User: The target is the flavoprotein WrbA from Enterobacteriaceae: MTKVLVLYYSMYGHIETMARAVAEGASKVDGAEVVVKRVPETMPPQLFEKAGGKTQTAPVAIPQELADYDAIIFGTPTRFGNMSGQMRTFLDQTGGLWASGALYGKLASVFSSTGTGGGQEQTITSTWTTLALIKGNMSQVWQLNLMANLQQEDTHANSRSESSSRR

The starting binder is a nanobody: QVQLQESGGGLEQPGGSLRLSCATSGVDLDRYWMGWYRQAPGKQRELVATFAPGGEIIYADFVEGRFTISRDNAKNTVYLQMNGLRPEDTAVYYCHAYLYDYTRGENGEYWGQGTQVTVSS

A model of the two together, with the target as the first chain:
């Protein structure tokens, strides 16, 4: 039984929608147990609501639980070609796991989207660089470039991402 | 234990100035969302100004450059300098501190008791 976490941050629901689609696809793999969780929102609730943030029902992950999964699929919106601040802050809380080697040998993959249809590839690459170079020894899995992102259909994106096999 | 104490409210004329202070204890000003909200009679509480963790400042649109938030970490105090006061600024002003606690998996949200600001029409 392979335990897979789809861990995402979403403010407006776009990455949430992609995370559900990724989890649905991953669940079709025999012997996979897939869990969807979100990183915590760090913004005060009143400010989040005023900014138009979407209420979400996925459970909030605790940084320590990442050690309980065999594979983690990270989803983040882009912020100027980088992961969201909420995702970065969550990953910063995993320093003890990285230092102890508790994440060694686990598989990682990344997906992203933008509201403008740009910067997704750069965000995926920079997120992977952070995971691989700063946080230690997770085995690299090439990005899942799943483009079930509805906003790219509105922003001139003409190619669609292909799903990848699970490892 | 987090404690927040506001002071500096009062009565002013339109165009006047007030400086609000929020003395804090149990708060790391660099790690908390920390700032000011207000509530006018019959209205919902709304953001005025806040520091984000890391020091970025966010102002509500209605501030229009009239208010300045600042802090003194050595004194554990956050300030709101209010210039160009208008009758619509009449409200109770609350100091607010907020932090997501990753260890407990829950929010820490704290409010002061509020200080009244009244701008005569």
């Amino acid at each position: 039984m392979t335990k897979v976490l789809v861990l995402y941050y979403s403010m407006y629901g776009h990455i949430e929608t992609m995370a559900r689609a990724v989890a649905e696809g991953a669940s079709k793999v025999d012997g996979a147990e897939v869990v969807v969780k979100r990183v915590p929102e760090t913004m005060p609730p009143q400010l989040f609501e005023k900014a138009g943030g979407k209420t979400q029902t996925a459970p909030v992950a605790i940084p320590q639980e990442l050690a309980d999964y065999d594979a983690i699929i990270f989803g983040t919106p882009t912020r100027f070609g980088n992961m969201s601040g909420q995702m970065r802050t969550f990953l910063d809380q995993t320093g003890g796991l990285w230092a102890s080697g508790a994440l060694y040998g686990k598989l990682a993959s990344v997906f992203s989207s933008t509201g403008t249809g740009g910067g997704q590839e750069q965000t995926i690459t920079s997120t992977w660089t952070t995971l691989a170079l700063i946080k230690g020894n997770m085995s690299q899995v090439w990005q899942l470039n799943l483009m079930a992102n509805l906003q790219q259909e509105d922003t001139h994106a003409n190619s669609r991402s292909e799903s990848s096999s699970r490892r | 234990q987090v404690q927040l104490q506001e002071s500096g409210g009062g009565l002013e004329q339109p165009g006047g100035s007030l400086r609000l202070s929020c003395a804090t204890s149990g708060v790391d000003l660099d790690r908390y969302w920390m700032g000011w909200y207000r509530q006018a009679p019959g209205k919902q509480r709304e953001l005025v100004a806040t520091f984000a963790p890391g020091g970025e400042i966010i102002y509500a649109d209605f501030v229009e450059g009239r208010f300045t938030i600042s802090r003194d970490n050595a004194k554990n105090t956050v300030y709101l300098q209010m210039n160009g006061l208008r009758p619509e600024d009449t409200a109770v002003y609350y100091c607010h501190a907020y932090l997501y606690d990753y260890t407990r998996g829950e929010n820490g949200e704290y409010w002061g008791q509020g200080t009244q600001v009244t701008v005569s029409s």

How does it sit on the target?

Model: All structures and outcomes here are computed predictions, untested by experiment. Numbering runs sequentially along each chain, not by an antibody scheme.

The binder gathers around target residues P40 to L47, where a loop enters a helix. In CDR1, W33 hydrogen-bonds to the backbone of target T42 and lies against M43, P44 and L47. Framework residues Y37 and L47 meet target Q46 and L47, respectively. In CDR3, H96 rests on target P44, Y98 on M43, P44 and P45, and Y100 on P40, while Y102 reaches target P40, P63, T89, F90 and Q93.

User: Binder G105, in CDR3, has no lasting target contact. Is binding better after G105S, or not?

Model: Better, yes, in the prediction. The serine grazes target I62 and may also restrain the loop more than glycine does. G105S enters the template.

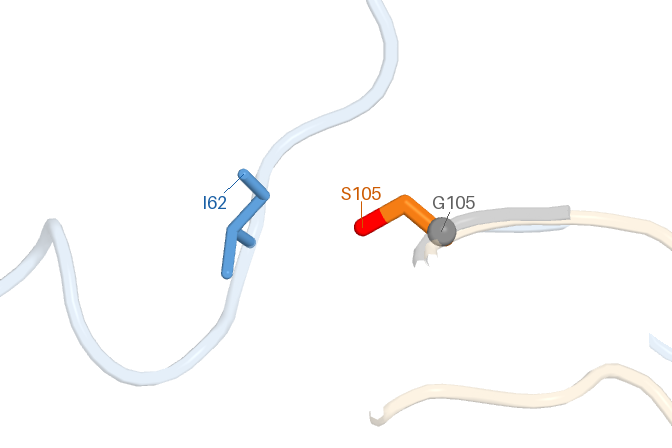
G105S beside target I62, with the old side chain gray, the new one orange and target residues blue. In every panel, a dashed line is a polar contact in that particular model; the text follows the consensus of the predictions, so the two can differ.

User: Binder N107, in CDR3, brushes target P45. What would you expect from N107Y?

Model: Expect much weaker binding, likely. No reliable pose emerges, so contacts can't explain the loss. The template keeps N107.

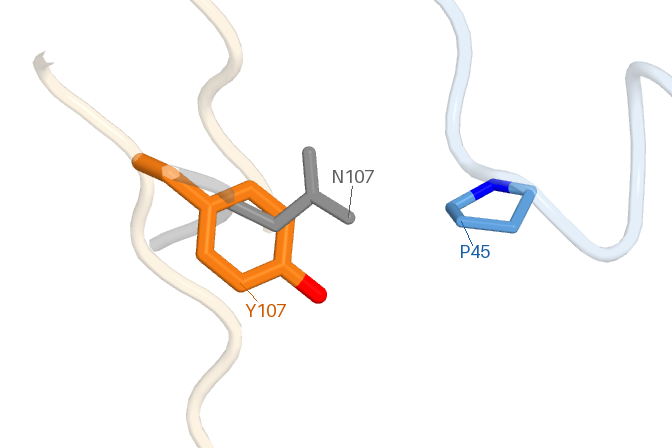
N107Y, overlaid on the template's pose, near target P45.

User: Binder Y98 covers target M43 to P45, Y100 meets P40, and Y102 spans P40 and the patch around F90. Does Y98I+Y100I+Y102G hold on more tightly?

Model: Seemingly not; its predicted grip loosens sharply, and its placement is uncertain. Losing three rings probably removes broad surfaces that suit the target's prolines. The template stands.

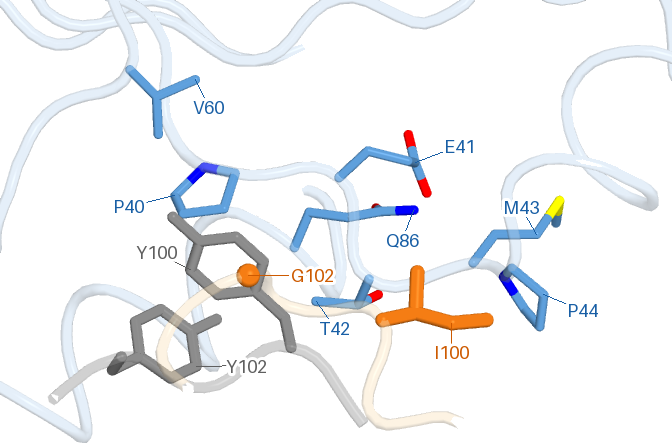
Y102G and Y100I, overlaid on the template's pose, near target P40 to P44, V60 and Q86.

User: Binder W33 bonds to target T42, while Y100 and Y102 share target P40. Is binding better after W33Y+Y100M+Y102L?

Model: No, it's predicted to be far worse, with no dependable pose, and is dropped. Hydrophobic character alone may not replace the original ring shapes, though no single mutation can be blamed.

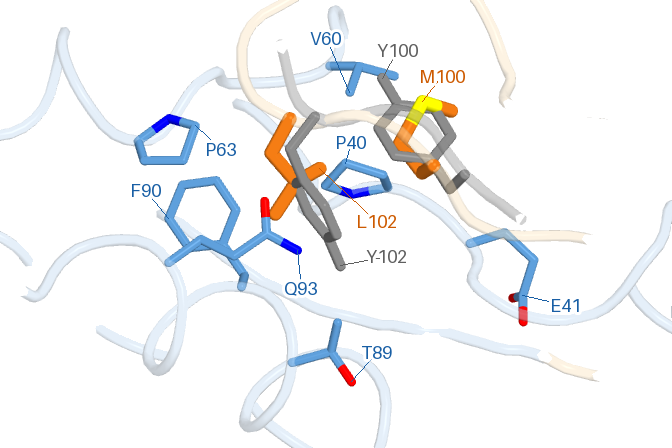
Y102L and Y100M near target P40, P63, T89, F90 and Q93.

User: What would you expect if Y100F+Y102W replaced those same two tyrosines on target P40?

Model: Expect a large loss of binding. The variant has no convincing placement, so the tyrosines stay. Both replacements are aromatic, which suggests that the lost hydroxyls or tryptophan's extra bulk matter.

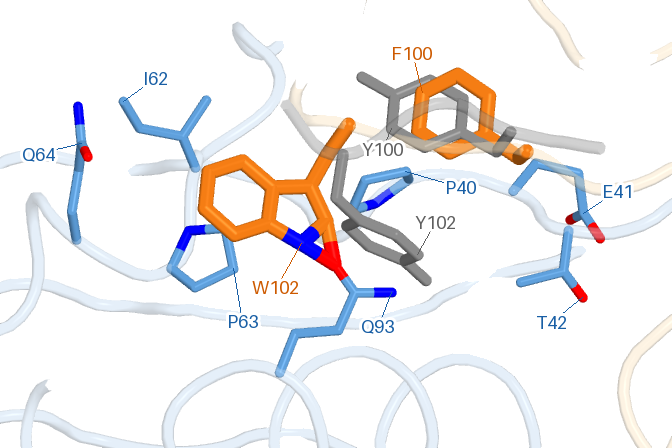
Y102W and Y100F near target P40, I62, P63 and Q93.

User: Binder Y98 lies along target M43 to P45, and Y102 against the F90 patch. Does Y98V+Y102T grip more tightly?

Model: Seemingly not; its modelled hold is far looser, with no settled pose. These short, branched side chains probably can't reach as far as the rings. The template is unchanged.

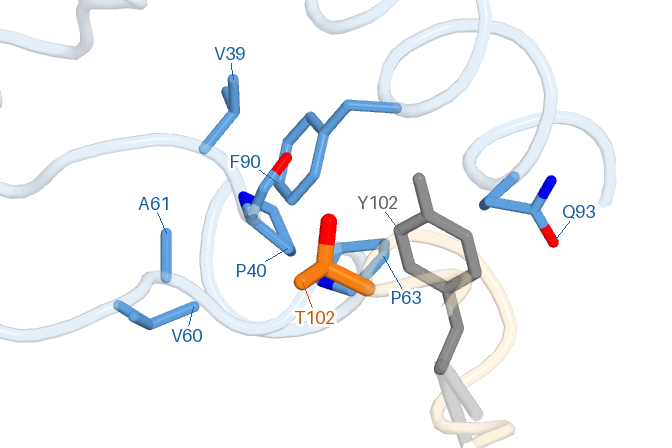
Y102T, overlaid on the template's pose, near target P40, P63, F90 and Q93.

User: Binder Y98 and Y100 cover the target's proline-rich stretch, and S105 skims target I62. Is binding better after Y98R+Y100G+S105M, or not?

Model: Not better; it's computed to be far worse, and is set aside. Its contacts are uncertain, but arginine may put charge against a nonpolar surface, and glycine may slacken the loop.

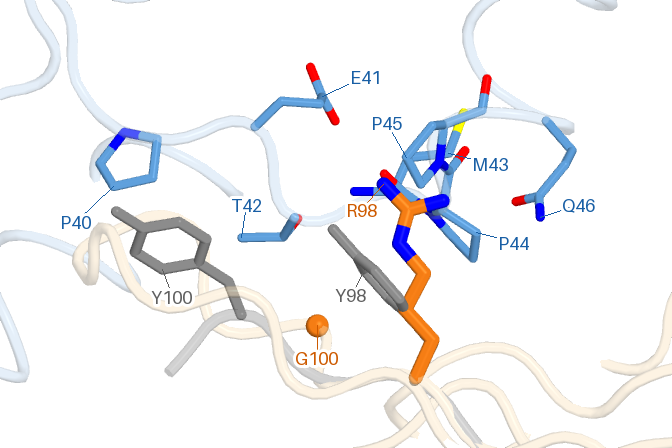
Y98R and Y100G, overlaid on the template's pose, along target P40 to Q46.

User: With binder Y102 on the target's F90 patch and S105 just reaching target I62, what would you expect from Y102T+S105L?

Model: Expect much weaker binding, with no trustworthy pose. Losing the ring is a plausible cause, although leucine could also crowd the site. Neither mutation is kept.

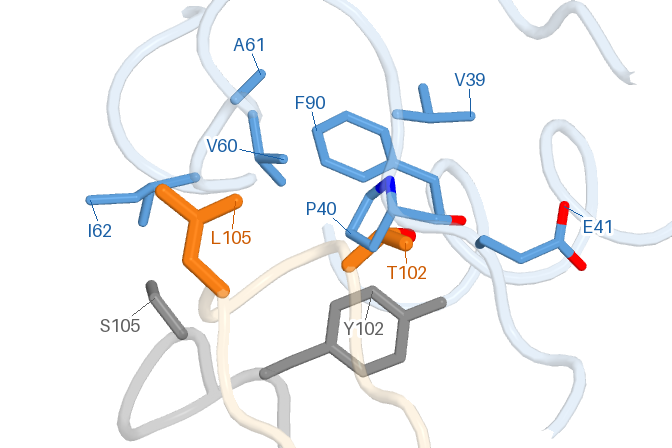
Y102T and S105L, overlaid on the template's pose, near target P40, I62 and F90.

User: Binder R31, in CDR1, has no stable target contact, and N107 lightly touches target P45. Does R31T+N107Y hold on more tightly?

Model: Seemingly yes, as modelled. Y107 rests against target E41 and hydrogen-bonds to its backbone. Binder R45 and L47 also gain backbone hydrogen bonds to target Q46. Since N107Y alone fares far worse on the same template, R31T makes the difference here. T31 has no steady contact that explains this, so its effect may be indirect. Both mutations join the template.

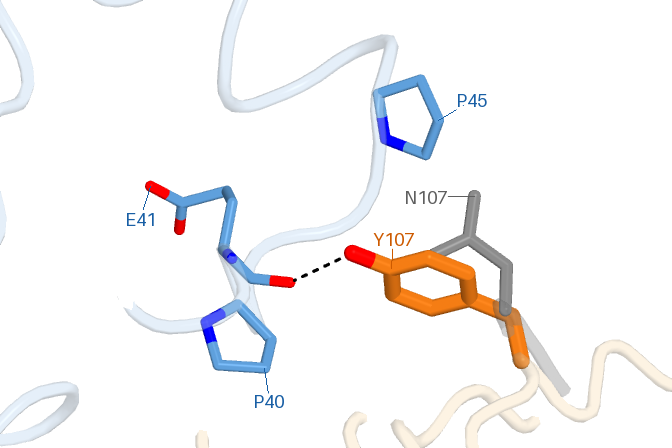
N107Y near target P40, E41 and P45.

User: Binder Y100 and Y102 still lean on target P40. Is binding better after Y100G+Y102G?

Model: No, the prediction is far worse and gives no clear pose. Two glycines probably remove packing surface and make CDR3 floppier. The template stays.

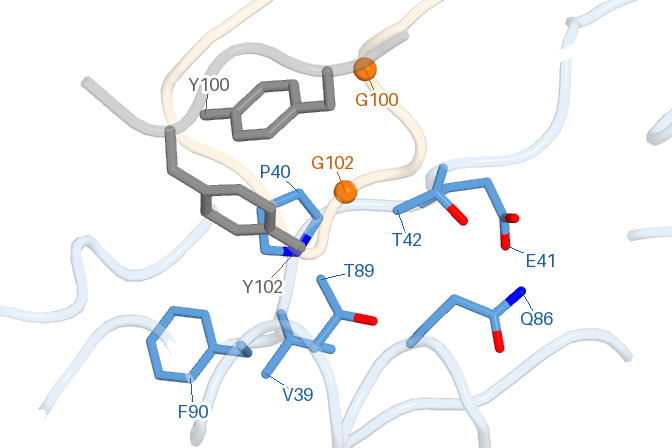
Y102G and Y100G, overlaid on the template's pose, near target P40, T89 and F90.

User: Binder D28 and D30, in CDR1, make no persistent target contact. What would you expect from D28T+D30N?

Model: Expect roughly unchanged binding. The new residues don't engage the target either, which may be why removing both charges matters little. The template keeps its aspartates.

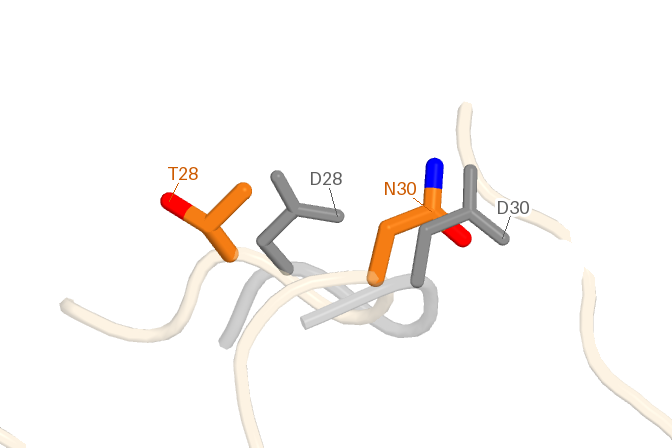
D28T and D30N, with no target residue close enough to draw.

User: Binder Y59, in CDR2, grazes target K50, and Y98 now sits on target P44 and P45. Does Y59H+Y98L hold on more tightly?

Model: Seemingly not; its predicted grip weakens greatly, and it can't be placed reliably. Leucine may fit the prolines less well than a flat ring, but Y59H could contribute too. Both are discarded.

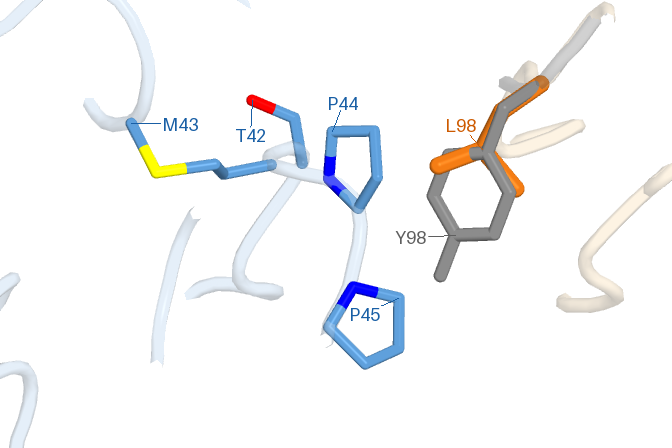
Y98L, overlaid on the template's pose, beside target T42 to P45.

User: Binder Y98 meets those prolines, and Y102's patch includes the polar target residues T89 and Q93. Is binding better after Y98E+Y102F, or not?

Model: It's far worse in the prediction, with no well-defined pose, so the template holds. Glutamate probably suits the prolines poorly. Y102F removes only a hydroxyl, but its effect can't be separated from that of Y98E.

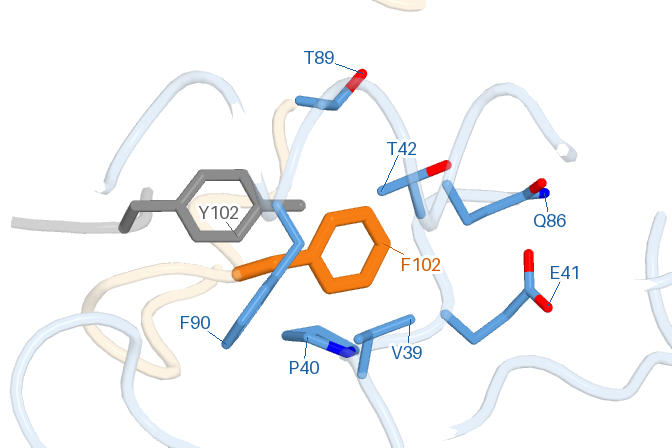
Y102F, overlaid on the template's pose, near target P40, T89 and F90.

User: What would you expect from Y98R+Y102D at those same two contact sites?

Model: Expect far weaker binding, likely. No firm pose emerges, and the variant is dropped. Charged groups are costly to pull out of water, and these largely nonpolar surfaces probably offer little in return.

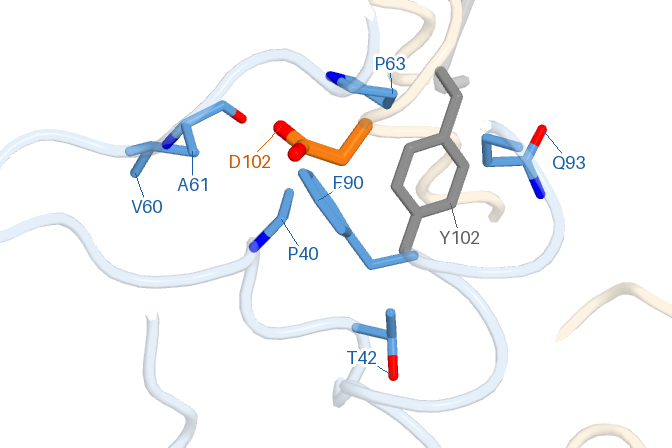
Y102D, overlaid on the template's pose, near target P40, P63, F90 and Q93.

User: Binder I58, in CDR2, brushes target L47, while L29 in CDR1 and E109 in CDR3 lack steady contacts. Does L29F+I58Y+E109N grip more tightly?

Model: Seemingly yes, by prediction. Y58 nestles against target L47, and binder D61 gains a salt bridge with target K50. F29 and N109 make no lasting contact. The broader side chain at 58 plausibly helps, but no variant isolates it. All three enter the template.

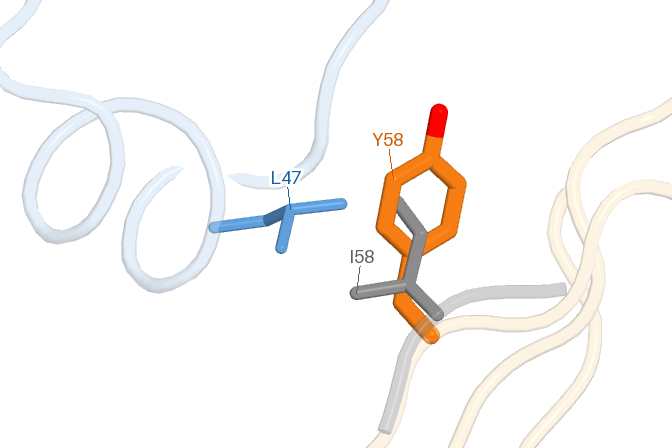
I58Y beside target L47.

User: Binder Y102 covers the target's F90 patch, S105 skims target I62, and Y107 bonds to the backbone of target E41. Is binding better after Y102N+S105V+Y107R?

Model: No, it's computed to be far worse, with its position unresolved. Losing both the ring packing and the tyrosine's hydrogen bond could account for that. The template is retained.

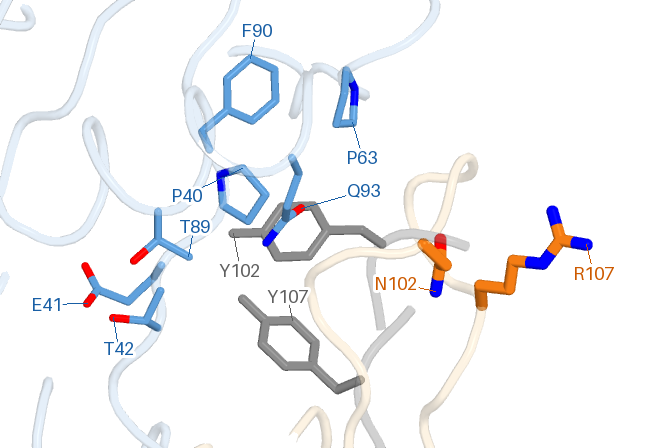
Y102N and Y107R near target P40, E41, P63 and F90.

User: Which design is best overall?

Model: The one carrying L29F+R31T+I58Y+G105S+N107Y+E109N: QVQLQESGGGLEQPGGSLRLSCATSGVDFDTYWMGWYRQAPGKQRELVATFAPGGEIYYADFVEGRFTISRDNAKNTVYLQMNGLRPEDTAVYYCHAYLYDYTRSEYGNYWGQGTQVTVSS

It is predicted to bind far better than the starting design, with a confidently modelled interface.

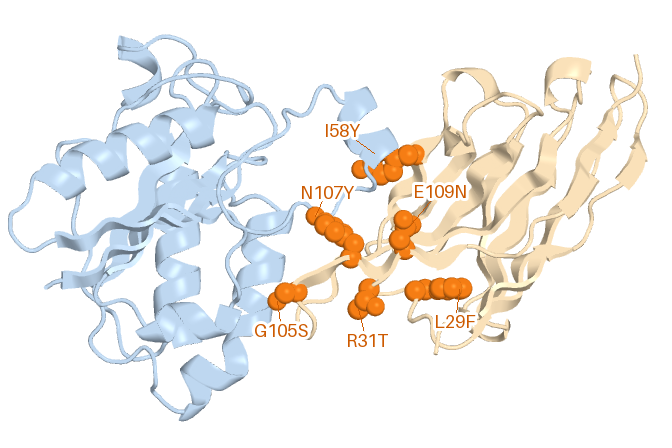
The final complex, with the target pale blue, the binder pale orange and side chains that differ from the start as orange spheres.

User: What does this target want from a binder?

Model: The predictions favor rings against its proline-rich surface: binder Y98 on target M43 to P45, Y100 on P40, and Y102 across P40, P63, T89, F90 and Q93. Binder W33 adds packing and a hydrogen bond to the backbone of target T42. These positions change only in combinations, so their individual importance is inferred.

Around that core, the predictions favor a small serine at binder 105, Y107 bonding to target E41's backbone when accompanied by T31, and Y58 on target L47, introduced alongside F29 and N109. Binder Y37, R45 and L47 hold target Q46, while target K50 takes a backbone hydrogen bond from binder Y59 and a salt bridge from the acidic D61.

They disfavor N107Y without R31T, and every tested combination that replaces binder Y98, Y100 or Y102, whether with small, aliphatic, charged or even other aromatic side chains.